Client: The target is a HicB family protein from Flavobacteriaceae, possibly just one domain of it.

Target sequence: MKNITIIIERSNDFYWAYAENIEGLSAGGETVQEVKEGVLEAIALQKELGNFPYTDYQLTYKYDTESLLQYFKGVISNPAFERITGINQKLIHQYAVGLKKPRSAQRQKIQEGLHKLGEELLSVQL

Starting minibinder sequence: DSREMIEELKREIAEYRADFKRKAEEVAGEPDAEEKEEEIKEKFGKMYEDIQAAMTATMKAMKAEERRQ

In silico complex, binder last:
């Protein structure tokens, strides 16, 4: 089974996705669901053209960490990001501007911090 | 503006795909239909590649503009 990793880039009001190792397999949209549907449509089109050689494959979606952190700089301060992730705020900045690339353990800390914040946000009642 | 360019390119892909299917159906009953269909598919595939490249370039330009702000 071929695993195809789709990288999702987060912009201010837009999502863009592309396959890491398949040229021309990309999609854009205003929501993640729209982008995922676009990727499936792009694959269907490539199959129709005879340009998609995989018959037994799965898709894995992963956010691009740099674009995600850059997007959140307008929403979450670096000190607040440090509090929710445990990652030094200078290092968070370096990830956001592409000076360093986080390894698996740091990516997990970022994801867990964002998920915990999301759970807290969803519990808010006004 | 760049978002409008992306949406226009997506519309162009849909229009070309529909045209490709229509032309492929038109030649289906002809002698050498399989060969003619492959030629139509190759032309559409080239067009699709060009549009995808333009869309990717536009998306990269959007990303670069956002980073300057």
């Amino acid at each position: 089974m071929k695993n195809i990793t789709i990288i999702i880039e987060r912009s201010n009001d837009f999502y863009w996705a592309y396959a890491e190792n398949i040229e021309g397999l990309s999609a854009g949209g205003e929501t993640v669901q729209e982008v995922k549907e676009g990727v499936l449509e792009a694959i269907a089109l490539q199959k129709e053209l005879g340009n998609f050689p995989y018959t037994d494959y799965q898709l894995t979606y992963k956010y691009d960490t740099e674009s995600l952190l850059q997007y959140f700089k307008g929403v979450i301060s670096n000190p607040a990001f440090e509090r929710i992730t445990g990652i030094n705020q200078k290092l968070i900045h370096q990830y956001a501007v592409g000076l360093k690339k986080p390894r698996s353990a740091q990516r997990q800390k970022i994801q867990e911090g964002l998920h915990k914040l999301g759970e807290e946000l969803l519990s808010v009642q006004l | 503006d760049s978002r409008e360019m992306i949406e226009e390119l997506k519309r162009e892909i849909a229009e070309y795909r529909a045209d490709f299917k229509r032309k492929a159906e038109e030649v289906a009953g002809e002698p050498d239909a399989e060969e003619k269909e492959e030629e139509i598919k190759e032309k559409f595939g080239k067009m699709y590649e060009d549009i995808q490249a333009a869309m990717t370039a536009t998306m990269k330009a959007m990303k670069a503009e956002e980073r300057r702000q």

Consultant: Every structure and binding outcome here is a computed prediction, not a measurement.

Client: What does Glu49Gln do, in the binder's second helix?

Consultant: It ranks about level with the starting design, which remains the current lead. Neither the acid nor its neutral amide keeps a lasting contact with the target, so the charge seems to matter little. Elsewhere, binder Arg3 stops resting against target Asp13, at no evident cost.

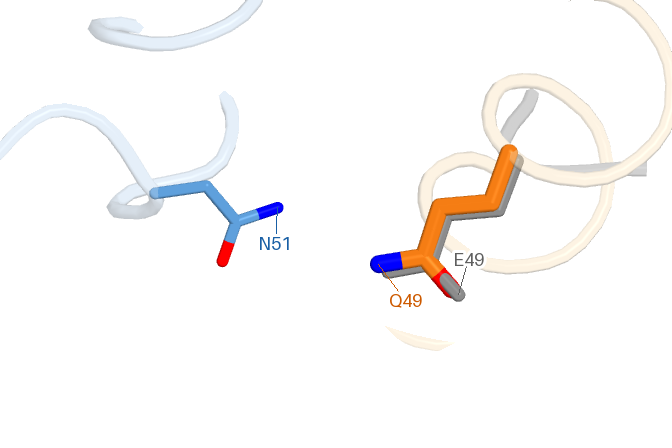
Glu49Gln near target Asn51, with the old side chain in gray, the new one in orange and target residues in blue. Dashes in these pictures mark polar contacts in a single prediction; the text counts only contacts that most of the models share.

Client: What about Lys10His in the first helix together with Phe44Leu in the second?

Consultant: That candidate ranks lower and is dropped. In the current lead, binder Lys10 hydrogen-bonds to the backbone of target Gly28, and binder Phe44 lies against target Leu45 and Leu49. The mutant cannot be placed reliably on the target, so its contacts are unknown. Histidine has less reach than lysine and leucine less surface than phenylalanine, but either change could be responsible.

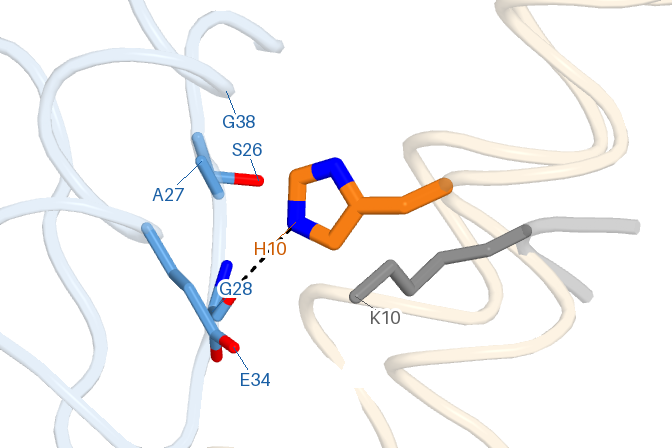
Lys10His, with target Ser26, Ala27, Gly28, Glu34 and Gly38.

Client: How does Tyr16Leu fare, in the first helix?

Consultant: It is predicted to boost binding greatly, and it becomes the current lead. Binder Tyr16 had no persistent contact, and the leucine only grazes target Leu45, so the direct contact hardly explains a gain this large.

More happens nearby. Binder Phe20 now settles against target Glu48 and Leu49, and binder Tyr48 reaches target Gln46, while binder Phe44 loses its hold on target Leu45 and Leu49. My inference is that a smaller side chain at position 16 lets the neighboring rings fit better against this target helix.

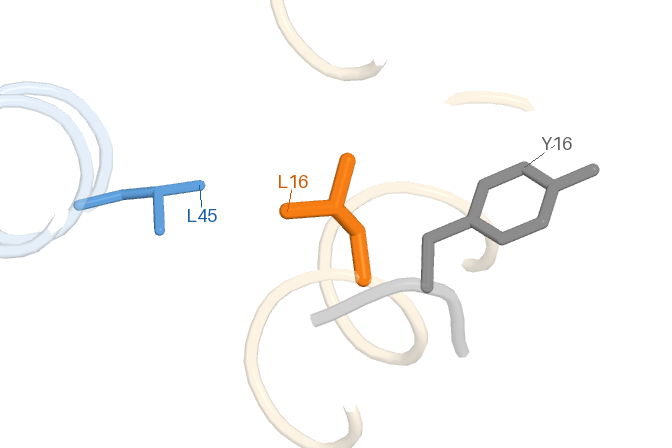
Tyr16Leu, with target Leu45.

Client: And Met59Arg, in the second helix?

Consultant: This candidate ranks higher and takes over as the current lead, with Leu16 retained. The methionine lay against target Phe14 and Trp16. The arginine lies against target Trp16 and Tyr18 and forms a salt bridge with target Glu9. Its long chain and flat, charged tip probably suit a strand surface where an acid sits beside aromatic rings.

Other contacts appear too: binder Ile6 meets target Trp16, binder Met55 meets target Ala27, and binder Gln52 hydrogen-bonds to the backbone of target Ser26.

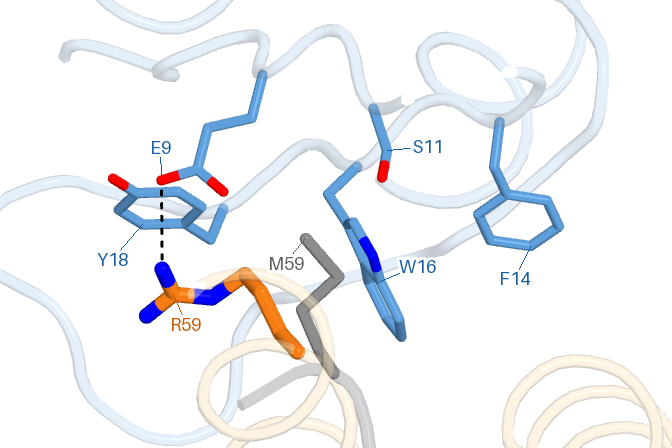
Met59Arg, with target Glu9, Ser11, Phe14, Trp16 and Tyr18.

Client: What happens with Phe20Thr and Lys41Leu, one in each helix?

Consultant: The pair is predicted to destabilize the complex severely, so neither is kept. Binder Phe20 covered target Glu48 and Leu49, whereas the small threonine makes no lasting contact. Binder Lys41 leaned on target Leu49, and the leucine only brushes it and Glu48. Binder Tyr48 also lets go of target Gln46 and Leu49.

A new salt bridge from binder Arg17 to target Glu41 does not compensate. Uncovering the hydrophobic target Leu49 is a plausible cause, though I cannot divide the blame between the mutations.

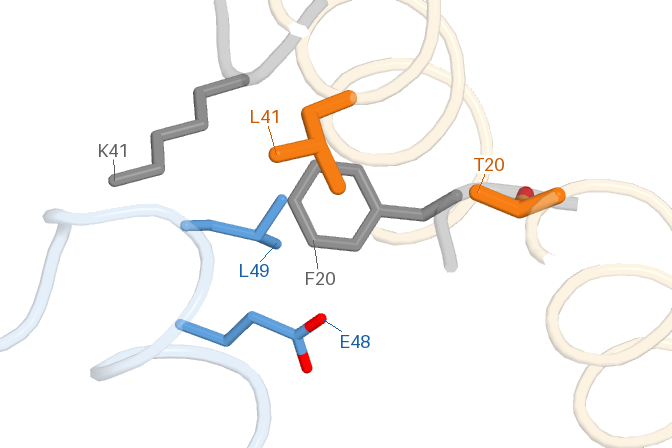
Lys41Leu and Phe20Thr, with target Glu48 and Leu49.

Client: Suppose the first helix takes both Leu16Trp and Phe20Asn.

Consultant: The result ranks lower, and the current lead stands. Neither new side chain holds on to the target, so the light touch of binder Leu16 on target Leu45 disappears, along with the cover binder Phe20 gave target Glu48 and Leu49. Binder Tyr48 loses target Gln46 again.

There are gains, including binder Phe44 returning to target Leu45 and binder Lys41 hydrogen-bonding to the backbone of target Glu48, but they fall short. The bulky tryptophan, the small polar asparagine or both could be at fault.

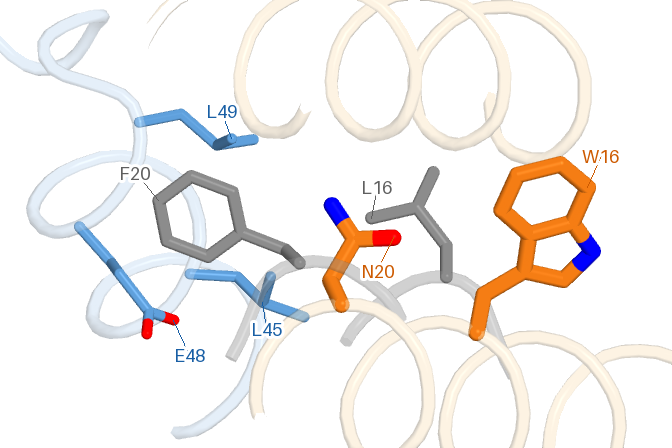
Phe20Asn and Leu16Trp, with target Leu45, Glu48 and Leu49.

Client: Where does Lys21Ile land, also in the first helix?

Consultant: It ranks about the same, and the current lead keeps its lysine. Binder Lys21 only skims target Glu48 in this design, so little is lost when isoleucine makes no contact. Binder Gln52 nestles against target Ser26 without shifting the outcome.

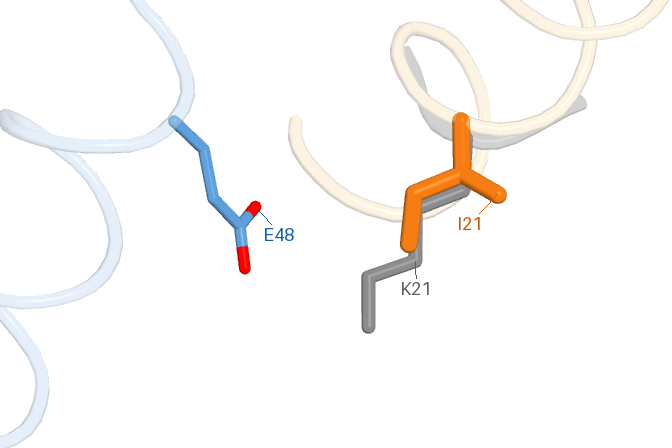
Lys21Ile, with target Glu48.

Client: And Lys21Glu at the same position?

Consultant: Predicted binding is essentially unchanged, and the mutation is not adopted. It puts a negative charge near target Glu48, which ought to be unfavorable, and binder Glu66 loses its contacts with target Asn12. Since basic, hydrophobic and acidic side chains all fare alike, position 21 probably lies at the rim, where water can screen charges.

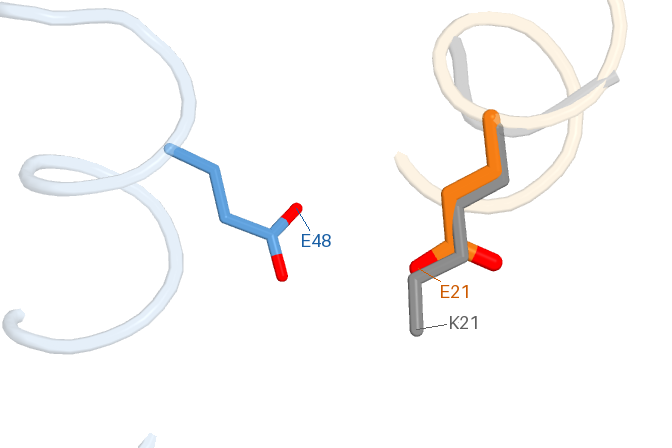
Lys21Glu, with target Glu48.

Client: What comes of Arg17Lys in the first helix combined with Glu66Ala near the end of the second?

Consultant: Together they are predicted to stabilize the complex, and both join Leu16 and Arg59 in the current lead. Binder Lys17 keeps the arginine's contact with target Leu45 but not its salt bridge to target Glu48. Binder Ala66 gives up the glutamate's hydrogen bonds to target Ser11 and the backbone of Asn12, and its own backbone bonds to target Gln70 instead.

Binder Lys63 also gains a salt bridge with target Asp64. Removing an acid near this acidic patch may help, but neither mutation is tested alone, so the credit belongs to the pair.

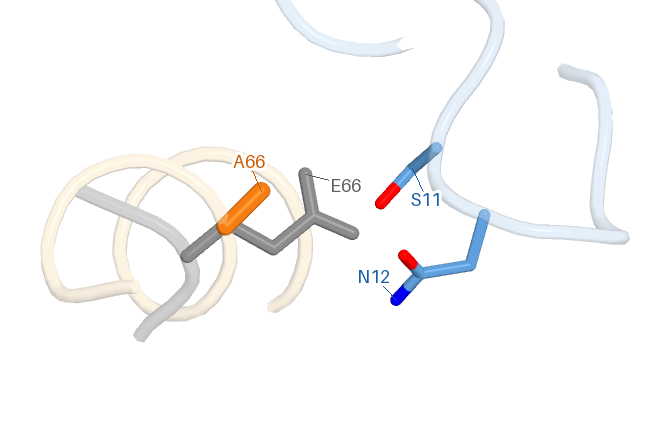
Glu66Ala, with target Ser11 and Asn12.

Client: How about Lys63Phe, in the second helix?

Consultant: It is predicted to diminish binding, so the lysine stays. Binder Lys63 forms salt bridges with target Glu9, Asp64 and Glu66. Phenylalanine rests against target Glu66 and Ser67 but cannot balance their acidic surroundings, which likely explains the drop. Elsewhere, binder Arg67 gains a hydrogen bond to the backbone of target Val97, and binder Leu16 slips off target Leu45.

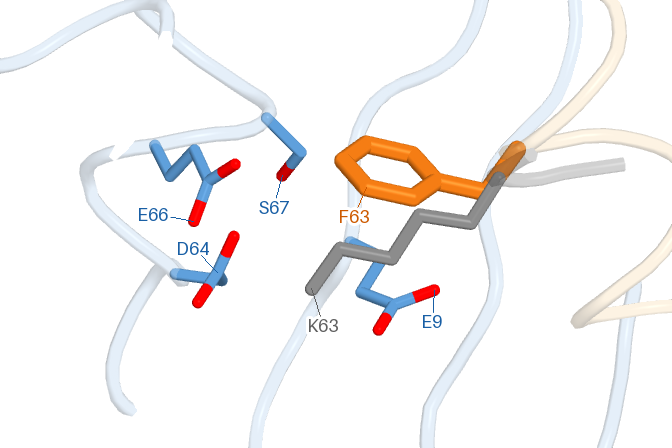
Lys63Phe, with target Glu9, Asp64, Glu66 and Ser67.

Client: What does the binder's Glu49Met do?

Consultant: The ranking holds roughly steady, and the current lead is unchanged. The glutamate only brushed target Asn51, while methionine lies against target Glu23 and Gly24 in a loop. Binder Leu16 loses target Leu45 at the same time. An added contact is evidently no guarantee of a better design, and position 49 looks tolerant.

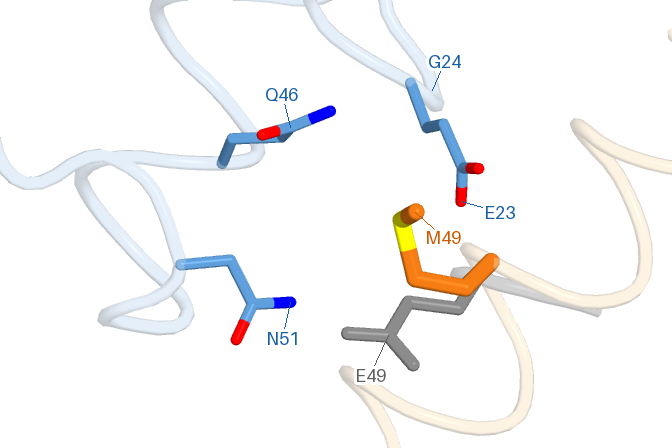
Glu49Met, with target Glu23, Gly24, Gln46 and Asn51.

Client: And Arg59Lys?

Consultant: That candidate ranks far lower and is set aside. Binder Arg59 pairs with target Glu9 while lying against target Trp16 and Tyr18. With lysine, no dependable bound arrangement emerges, so I cannot describe new contacts. Positive charge alone is apparently not enough. Lysine is shorter and lacks the flat guanidinium group, which can hydrogen-bond to an acid and lie along a ring at once.

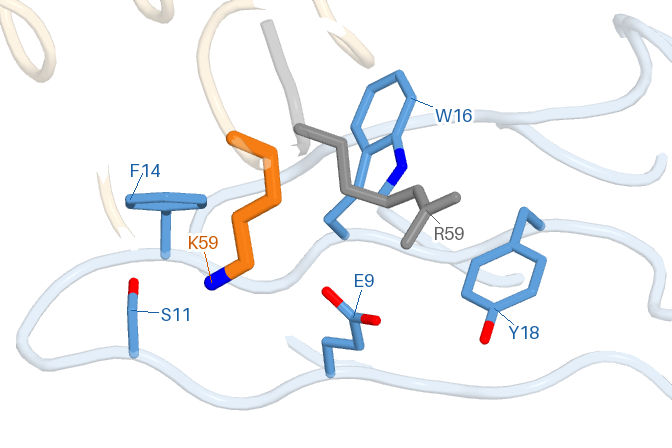
Arg59Lys, with target Glu9, Ser11, Phe14, Trp16 and Tyr18.

Client: What is the outcome for Met55Ser, in the second helix?

Consultant: The complex is predicted to be less stable, so methionine is retained. Binder Met55 fits against target Trp16 and Ala27, whereas serine makes only glancing contact with target Trp16 and Ser26. Binder Thr58 and Met62 also lose target Trp16, and binder Lys10 loses its hydrogen bond to target Gly28.

Binder Ile6 moves against that glycine, and binder Glu7 ends up near the like-charged target Glu30. The methionine's hydrophobic bulk seems to help seat both helices on the target's strands.

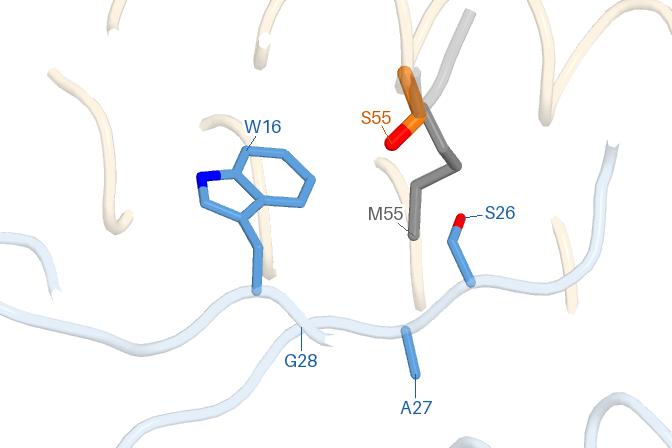
Met55Ser, with target Trp16, Ser26, Ala27 and Gly28.

Client: How does Phe44Tyr compare?

Consultant: It ranks alongside the current lead without replacing it. Either ring at binder position 44 only grazes target Leu49, and the added hydroxyl finds no partner on the target.

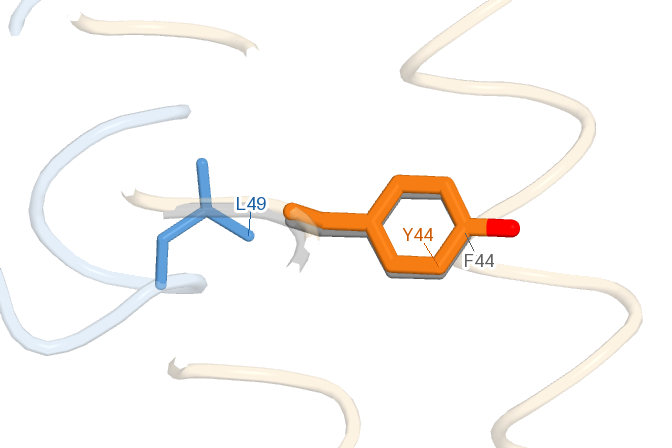
Phe44Tyr, with target Leu49.

Client: What about Lys46Arg, in the same helix?

Consultant: No real change in binding is predicted, and the lysine stays. Neither side chain at binder position 46 engages the target. The choice between these bases, so important at position 59, seems immaterial without a partner.

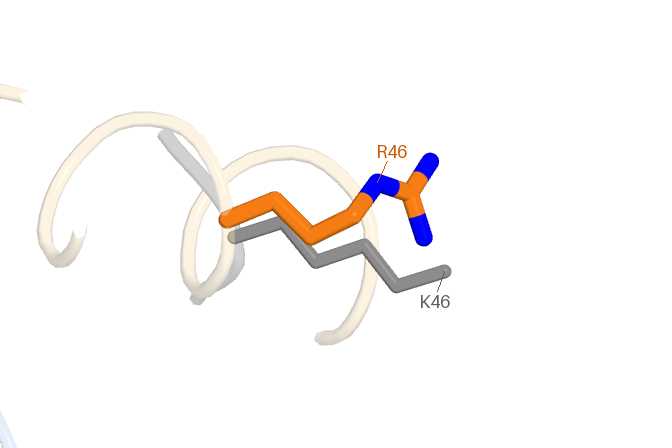
Lys46Arg, with no target residue close enough to be drawn.

Client: And Gln69Ala, at the binder's C-terminus?

Consultant: This one ranks about equal and is not carried forward. The glutamine lightly touches target Asn12, Gln70 and Lys73, and alanine keeps just a faint touch on Gln70. Such marginal contacts at a chain end probably contribute little.

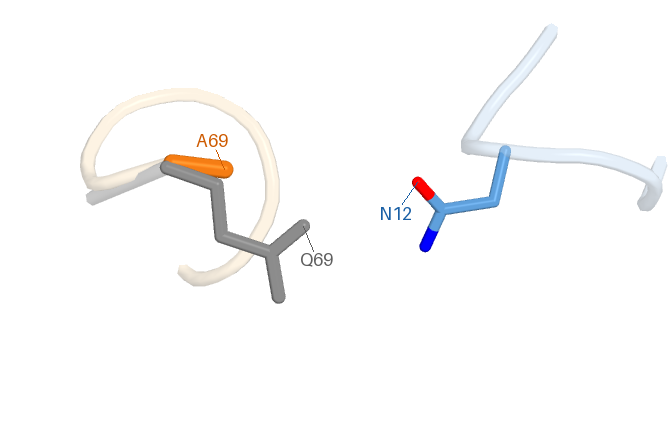
Gln69Ala, with target Asn12.

Client: What does Glu30Gly do, in the loop between the binder's helices?

Consultant: It leaves the ranking much as it was, and the current lead keeps its glutamate. Neither residue contacts the target, and the loop appears to tolerate glycine's extra flexibility.

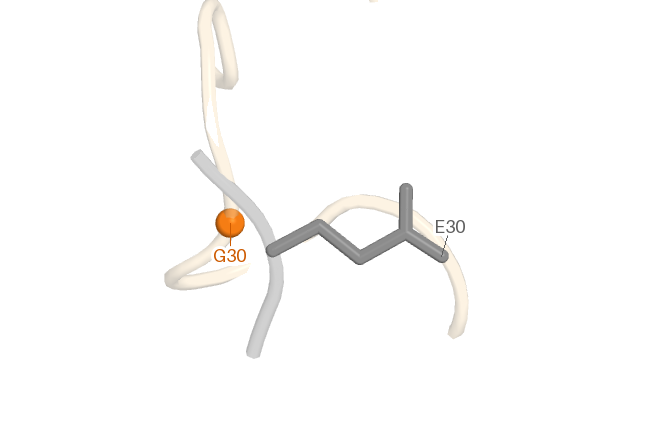
Glu30Gly, with no target residue near enough to be drawn.

Client: How do Tyr48Phe and Arg59Met fare together, both in the second helix?

Consultant: They are predicted to diminish binding, and neither is kept. Binder Phe48 retains the tyrosine's contacts with target Leu45 and Gln46 but trades target Leu49 for Ala42. Binder Met59 still lies against target Trp16, yet loses Tyr18 and the salt bridge to Glu9. Binder Thr58 and Met62 come away from target Trp16, and binder Leu16 from target Leu45.

Methionine ranked below arginine at position 59 earlier, so that reversal is a likely contributor. The effect of Tyr48Phe alone remains unknown.

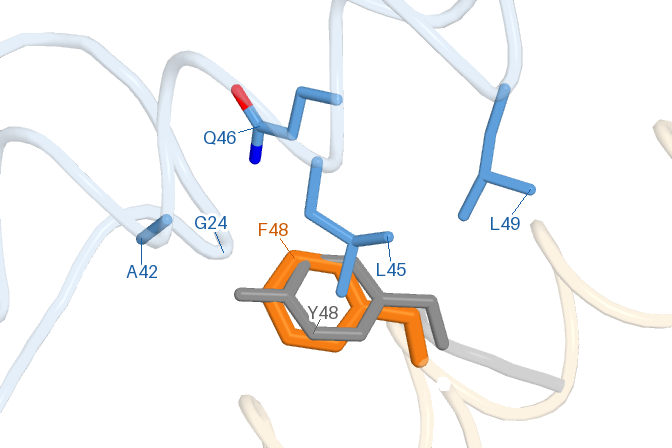
Tyr48Phe, with target Gly24, Ala42, Leu45, Gln46 and Leu49.

Client: Which design comes out best overall?

Consultant: The one carrying Tyr16Leu, Arg17Lys, Met59Arg and Glu66Ala. It ranks far higher than the starting design, and its interface is predicted with confidence.

Its sequence is: DSREMIEELKREIAELKADFKRKAEEVAGEPDAEEKEEEIKEKFGKMYEDIQAAMTATRKAMKAEARRQ

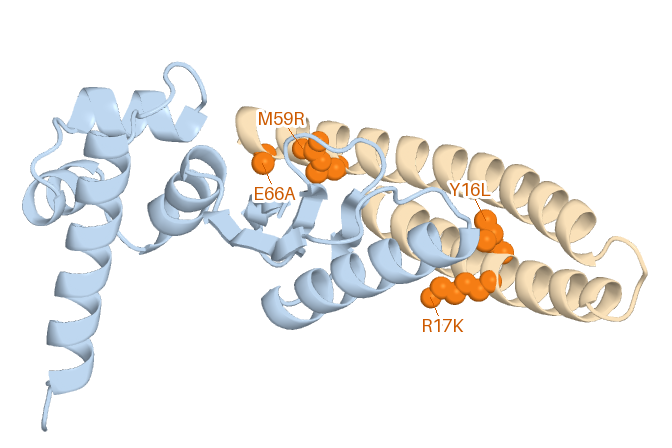
The whole final complex, with the target in pale blue, the binder in pale orange and the side chains that differ from the start as orange spheres.

Client: So what does this target want from a binder?

Consultant: The predictions favor covering its hydrophobic patches and matching the acids beside them. On the target helix bearing Leu45 and Leu49, they favor leucine at binder position 16 and rings at 20 and 48, flanked by the long chains of Lys17 and Lys41.

On the target's strands, they favor a long hydrophobic side chain at binder position 55, with binder Ile6, Thr58 and Met62 also gathered around target Trp16. Binder Lys10 and Gln52 add hydrogen bonds to the backbone at target Gly28 and Ser26. Binder position 59 does best with arginine, which joins target Glu9 to the aromatic patch, and position 63 with lysine, facing target Glu9, Asp64 and Glu66. Alanine at binder position 66 is favored only as tested, alongside Lys17.

The predictions argue against lysine or methionine at binder position 59, serine at 55 and phenylalanine at 63. Large rings at 16 and small polar residues at 20 also look unfavorable, though the evidence for 20 comes only from paired mutations. Binder positions 21, 30, 46, 49 and 69 tolerate the changes tried but offer no predicted gain in binding.